Designing a minibinder against a DUF2188 domain

The starting design is a 90-residue helical minibinder that lays its second and third helices against the strands and loops of its target, a DUF2188 domain-containing protein from Luteibacter.

Target: MQRTTLYLPFTTSPRGVWNVRRNADIIGQFPTRDEAMRHALSMIESITVHGGQPVDLKVEDEDGTWHLAELPEVTRRRI

Starting design: MNKKEKKAYRKEVYKAVKIYRDIAIELMKEYKDSDSEELLDNIASMYLYTERRIRLLKKGKLSAESMSFALEWVIFEHEYVQRLVKKVNQ

Helix 2 follows the target's Thr12–Arg15 loop and reaches its Glu60. Helix 3 covers the target's Tyr7, Pro9 and Trp66 and extends to its Asp25 and Ile26. All structures and outcomes here are computed, and none has been confirmed by experiment. Each variant mutates the binder and is compared with the baseline, the best design so far, which is initially the starting design.

1. Problem: What does Glu38→Arg + Leu62→Ile do? Solution: It is predicted to weaken binding greatly. Both positions are peripheral: binder residue 38 in helix 2 trades a glancing contact with target Arg15 for one with target Gln29, and loop residue 62 drifts off target Gly64. A positive charge near target Arg15 may be unwelcome, but such faint contacts hardly explain so large a drop.

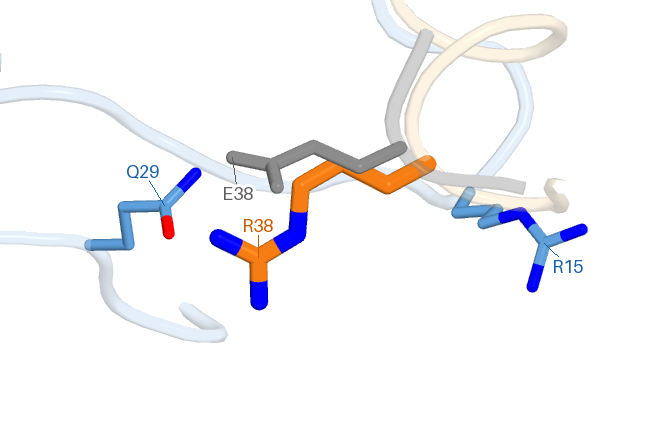
Glu38→Arg near target Arg15 and Gln29, with the old side chain gray, the new one orange and target residues blue. Here and below, any dashes link polar atoms that lie close in one sampled model; only those that persist from model to model count as bonds in the text.

2. Problem: How does Asp41→Val + Leu48→Asp + Leu62→Ile + Phe76→Gly fare? Solution: Predicted affinity decreases. Binder Asp41 had a salt bridge to target Arg15 and a hydrogen bond to target Ser13, which valine cannot make. Binder Asp48 bonds to that serine instead, while glycine gives up the packing on target Tyr7, Asn23 and Ala24. The pose shifts, and no single mutation can be blamed.

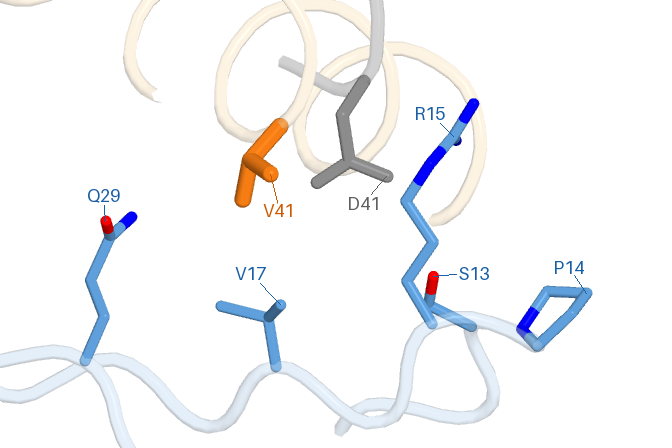
Asp41→Val with target Ser13, Pro14, Arg15, Val17 and Gln29.

3. Problem: What follows from Glu79→Met + Arg83→Asn, late in helix 3? Solution: The variant is predicted to bind more weakly. Methionine still rests on target Ala24, but the short, neutral asparagine loses the salt bridge to target Asp25, which is the likelier cause.

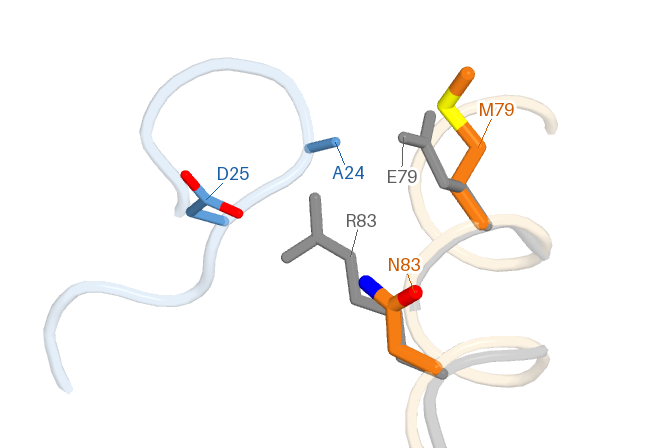
Glu79→Met + Arg83→Asn with target Ala24 and Asp25.

4. Problem: How does helix 2 take Glu38→Asp + Ser45→Asp + Tyr49→Arg + Arg53→Val? Solution: This is a much poorer predicted binder. Binder Ser45 hydrogen-bonded to target Thr12 and Ser13, whereas aspartate only brushes them. Binder Arg49 pairs with target Glu60 but lacks tyrosine's packing on target Thr12, and binder Val53 makes no lasting contact. Binder Asp41 also loses hydrogen bonds, suggesting a looser hold on the target loop.

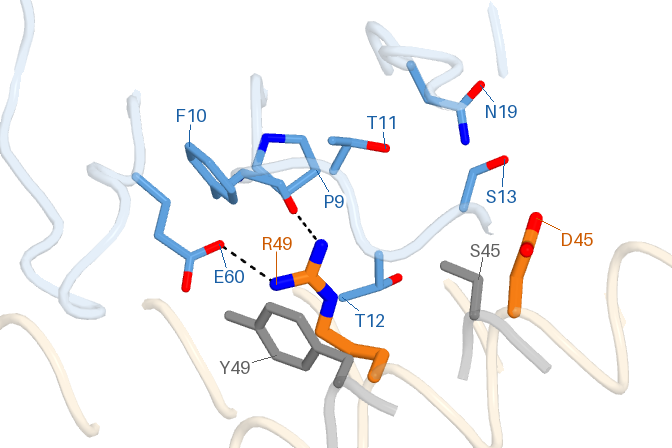
Tyr49→Arg + Ser45→Asp with target Phe10, Thr12, Ser13, Asn19 and Glu60.

5. Problem: What is the effect of Arg53→Gly + Phe76→Met? Solution: Predicted affinity is about the same, and the baseline stays. Glycine gives up the salt bridge to target Glu60, while methionine keeps the packing on target Tyr7 and Ala24. Binder Arg52 also lies by that glutamate, which may make a neighbouring arginine dispensable.

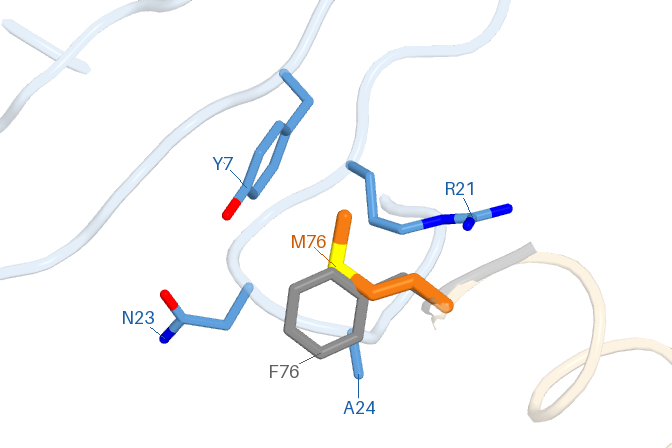
Phe76→Met with target Tyr7, Arg21, Asn23 and Ala24.

6. Problem: What happens with Glu65→Thr + Trp73→Gln in helix 3? Solution: The pair is predicted to strengthen binding and becomes the baseline. Glutamine keeps tryptophan's packing on target Tyr7, Pro9 and Trp66, though not on target Arg21. Threonine drops the faint contacts around target Trp66. A slimmer residue may fit position 73 better, but the contacts show no clear source for the gain.

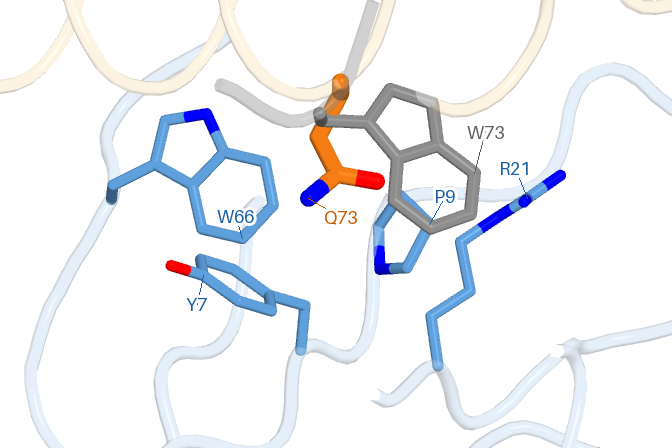
Trp73→Gln with target Tyr7, Pro9, Arg21 and Trp66.

7. Problem: Where does Asp41→Ala + Glu79→Asp lead? Solution: Predicted affinity decreases sharply. Alanine cannot make the hydrogen bonds to target Ser13 and the backbone of target Arg15, and the shortened binder residue 79 leaves target Ala24. Together with variant 2, this suggests that binder Asp41 anchors the loop, though it is never changed alone.

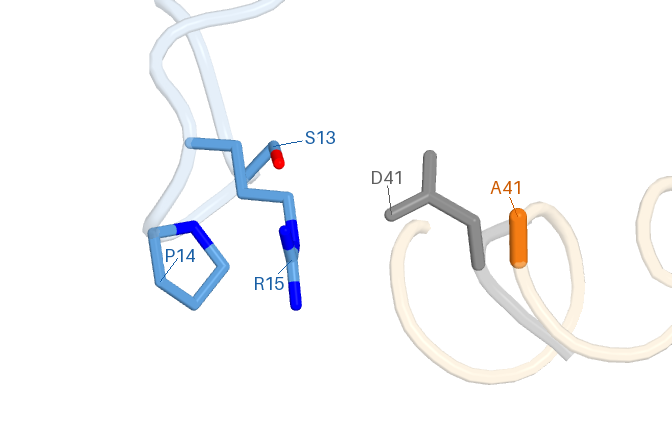
Asp41→Ala with target Ser13, Pro14 and Arg15.

8. Problem: What comes of Glu72→Pro + Phe76→Tyr? Solution: The variant is predicted to bind far more weakly, and it has no reliable placement on the target. Binder Glu72 only grazed target Tyr7, and binder Phe76 lay on target Asn23 and Ala24. Proline lacks the backbone hydrogen needed within a helix, so a distorted helix 3 is a plausible cause.

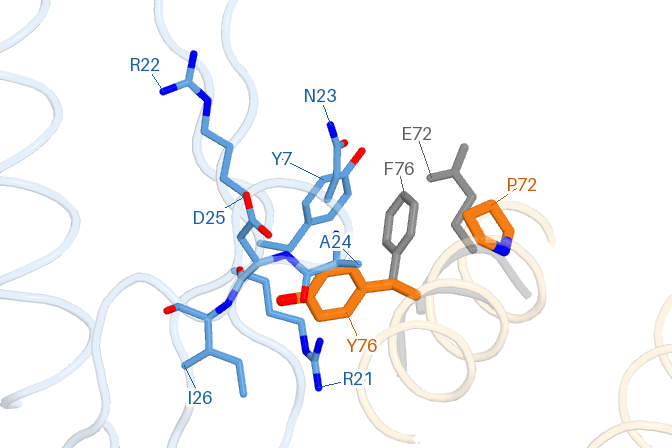
Phe76→Tyr + Glu72→Pro laid onto the earlier design's pose, with target Tyr7 and Arg21 through Ile26.

9. Problem: How does Ser45→Asp + Arg83→Glu compare? Solution: It is predicted to weaken binding severely, leaving the pose uncertain. Binder Ser45 bonded to target Thr12, and binder Arg83 paired with target Asp25. Glutamate would be expected to repel that aspartate, and a charge at 45 may fit poorly against the loop, as variant 4 also suggests.

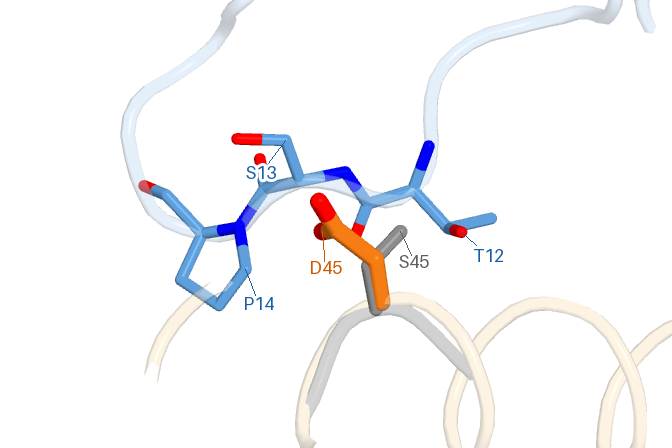
Ser45→Asp laid onto the earlier design's pose, with target Thr12, Ser13 and Pro14.

10. Problem: What does Arg53→His + Gln73→Met bring? Solution: This is a better predicted binder, and it is carried forward as the baseline. Histidine hydrogen-bonds to target Glu60, and binder Arg52 takes over the salt bridge. Methionine meets target Tyr7, Pro9 and Trp66 as glutamine did, but its nonpolar chain probably suits those rings better. Either mutation could contribute.

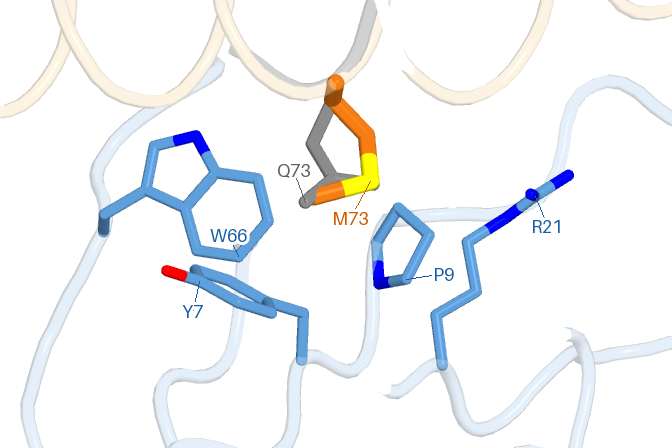
Gln73→Met with target Tyr7, Pro9, Arg21 and Trp66.

11. Problem: How does Tyr49→Val + Arg52→Tyr + Ala70→Trp + Tyr80→Phe turn out? Solution: Predicted affinity decreases steeply, and no dependable pose emerges. Binder Tyr49 and Arg52 both engaged target Glu60, and the arginine also bonded to the backbone of target Phe10 and Glu62. Dismantling that network is a likely cost, and tryptophan at binder position 70 may crowd target Trp66.

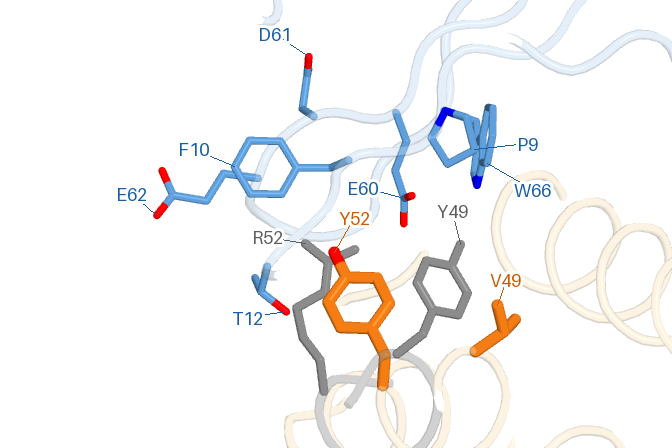
Arg52→Tyr + Tyr49→Val with target Phe10, Thr12, Glu60, Glu62 and Trp66.

12. Problem: What about Leu56→Phe + Tyr80→Phe? Solution: Predicted binding is essentially unchanged, so neither is kept. Binder Phe56 in helix 2 extends the contact with target Asp63 to target Gly64. Binder Phe80 packs on target Ile26 as tyrosine did, so the hydroxyl seems unnecessary and probably does not explain variant 11.

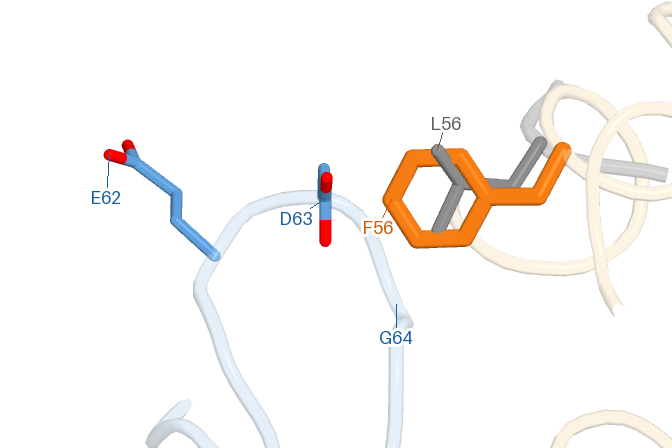
Leu56→Phe with target Glu62, Asp63 and Gly64.

13. Problem: What results from Glu38→Asp + Ala44→Lys? Solution: The variant is predicted to bind about as tightly as the baseline, which stands. Binder Asp38 gains a salt bridge to target Arg15, and lysine lies on target Pro14 as alanine did. Exposed ion pairs compete with water, which may be why this one brings no evident benefit.

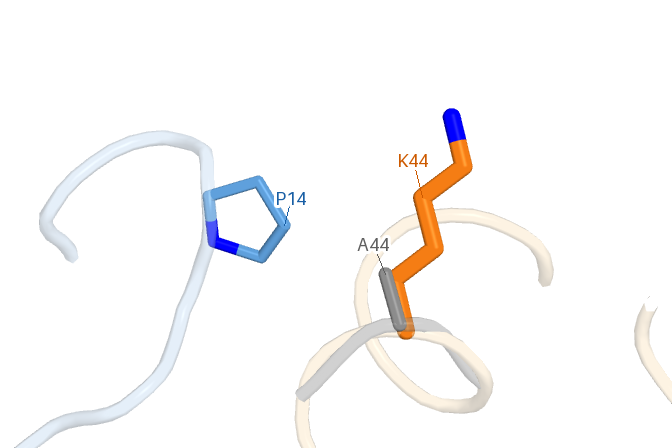
Ala44→Lys with target Pro14.

14. Problem: How does Ile54→Leu + Ala70→Ser + Glu72→Gln + Phe76→Asn perform? Solution: Predicted affinity holds level, and the baseline remains. Binder Ser70 gains hydrogen bonds to target Glu60 and Trp66, while binder His53 loses its bond to that glutamate. Asparagine leaves target Tyr7 but bonds to the backbone of target Asn23. Binder residues 54 and 72 make no lasting contact. The gains and losses may cancel.

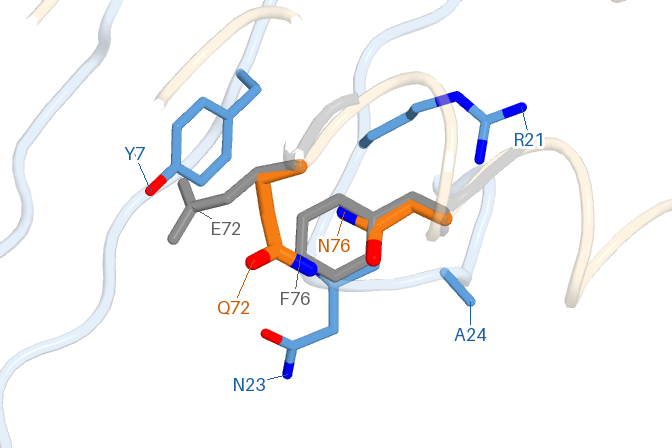
Phe76→Asn + Glu72→Gln with target Tyr7, Arg21, Asn23 and Ala24.

15. Problem: What does Ala44→Val + Phe69→Tyr change? Solution: It is neither a better nor a poorer predicted binder and is set aside. Valine keeps the contact with target Pro14, so binder position 44 appears tolerant. Tyrosine retains the packing on target Tyr7, Lys58 and Trp66 and adds a hydrogen bond to the lysine, without apparent reward.

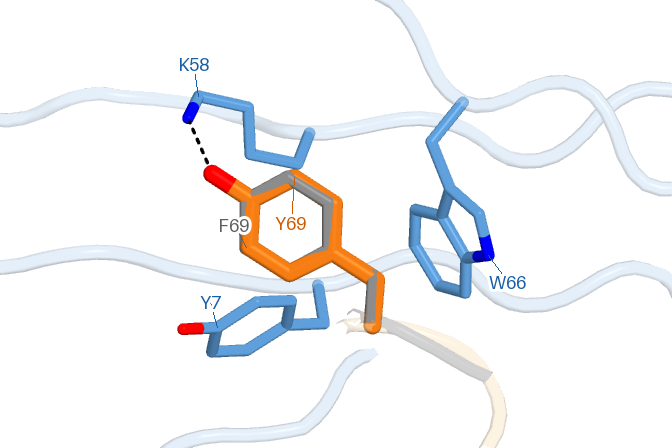
Phe69→Tyr with target Tyr7, Lys58 and Trp66.

16. Problem: What is the outcome of Tyr49→Trp + Glu72→Tyr? Solution: Predicted affinity scarcely moves, so the baseline is retained. Tryptophan loses the hydrogen bond to target Glu60 but still packs there and on target Thr12, and it reaches target Pro9. Given variants 4 and 11, an aromatic ring may be what binder position 49 needs. Binder Tyr72 makes no lasting contact.

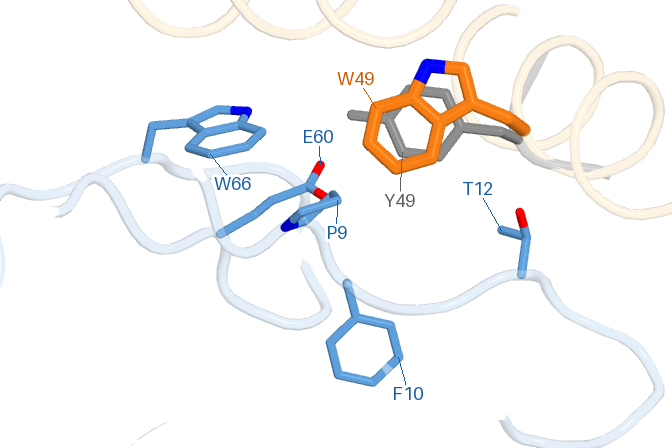
Tyr49→Trp with target Pro9, Phe10, Thr12, Glu60 and Trp66.

17. Problem: How does Ser45→Thr + Thr65→Glu + Met73→Arg + Lys87→Glu do? Solution: The set is predicted to weaken binding. Binder Glu65 and Arg73 form salt bridges to target Lys58 and Glu60 respectively, but binder residues 73 and 76 both leave target Tyr7. Binder Thr45 swaps a hydrogen bond to target Thr12 for packing, and position 87 stays clear of the target. Burying a charge at 73 may cost more than its new bonds repay.

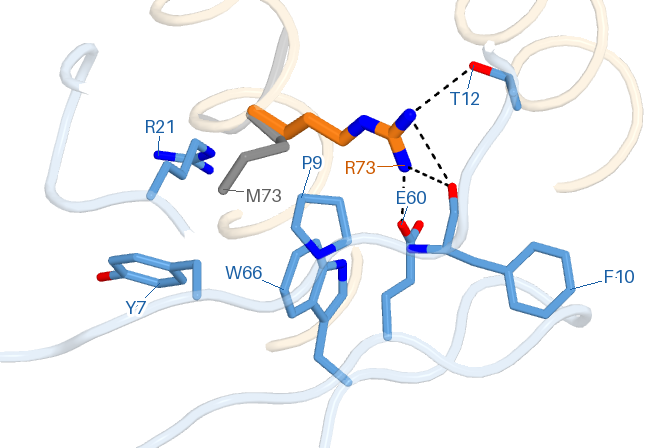
Met73→Arg with target Tyr7, Pro9, Phe10, Thr12, Glu60 and Trp66.

18. Problem: What follows from Ser45→Thr + Phe69→Asn + Ala70→Ser + Met73→Ile? Solution: Predicted affinity increases, making this the baseline. Isoleucine preserves the nonpolar packing on target Tyr7, Pro9 and Trp66. Binder Asn69 leaves target Tyr7 but hydrogen-bonds to target Lys58, binder Ser70 bonds to target Glu60 and Trp66, and binder Thr45 packs on target Ser13. Thr45 and Ser70 each appeared earlier in variants that brought no gain, so the credit belongs to the combination.

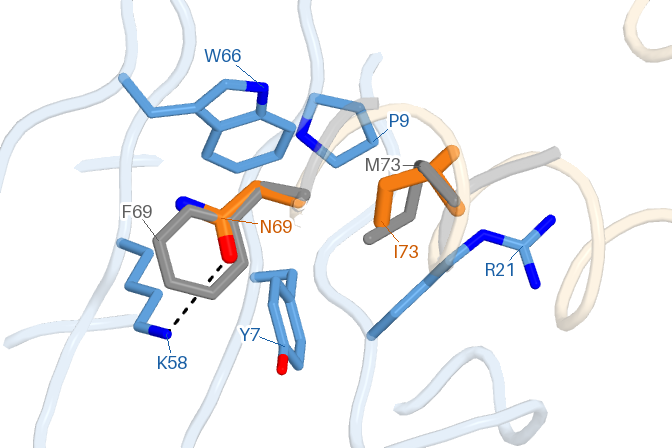
Met73→Ile + Phe69→Asn with target Tyr7, Pro9, Arg21, Lys58 and Trp66.

19. Problem: What does Glu37→Gln + Phe76→Tyr do? Solution: Predicted binding stays much the same, and the baseline is kept. Glutamine in helix 2 trades a salt bridge with target Arg15 for packing. Tyrosine keeps the contacts with target Tyr7, Asn23 and Ala24 and adds a hydrogen bond to the asparagine. Its acceptance here points to proline as the trouble in variant 8.

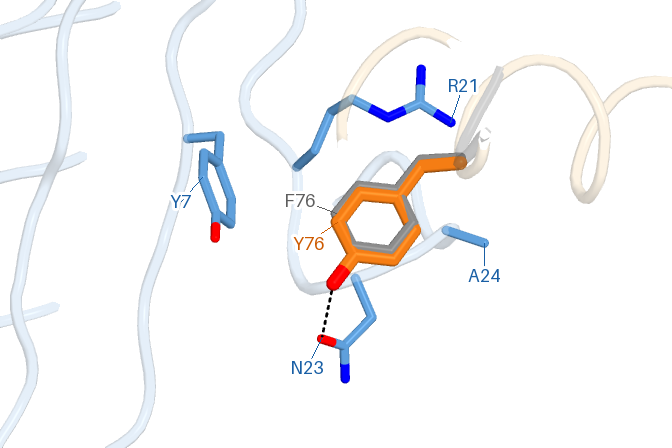
Phe76→Tyr with target Tyr7, Arg21, Asn23 and Ala24.

The best design overall is variant 18, which has a confidently modelled interface and is predicted to bind far more tightly than the start. Its net mutations are Ser45→Thr + Arg53→His + Glu65→Thr + Phe69→Asn + Ala70→Ser + Trp73→Ile.

Final design: MNKKEKKAYRKEVYKAVKIYRDIAIELMKEYKDSDSEELLDNIATMYLYTERHIRLLKKGKLSATSMSNSLEIVIFEHEYVQRLVKKVNQ

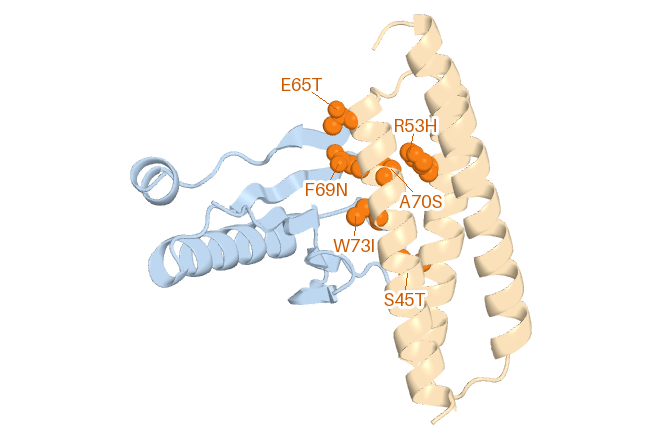
The whole final complex, with the target pale blue, the binder pale orange and side chains that differ from the start as orange spheres.

What does this target want from a binder? Although mutations always came in groups, the predictions favor a consistent pattern. Against the target's Thr12–Arg15 loop, they favor aspartate at binder position 41 and serine or threonine at 45. Around target Glu60, they favor an aromatic ring at binder position 49 and arginine at 52. The patch formed by target Tyr7, Pro9 and Trp66 suits a medium-sized nonpolar residue at binder position 73, with the small, polar Asn69 and Ser70 beside it. Farther along, binder Arg83 should face target Asp25, with a ring at binder position 80 on target Ile26.

Binder position 44 is permissive, and 76 accepts methionine, asparagine or tyrosine in place of phenylalanine. The predictions disfavor variants that remove the binder's Asp41 or Arg83, put aspartate at 45 or arginine at 73, strip away the partners of target Glu60, or place proline within helix 3. An extra salt bridge or hydrogen bond does not by itself ensure a better predicted binder.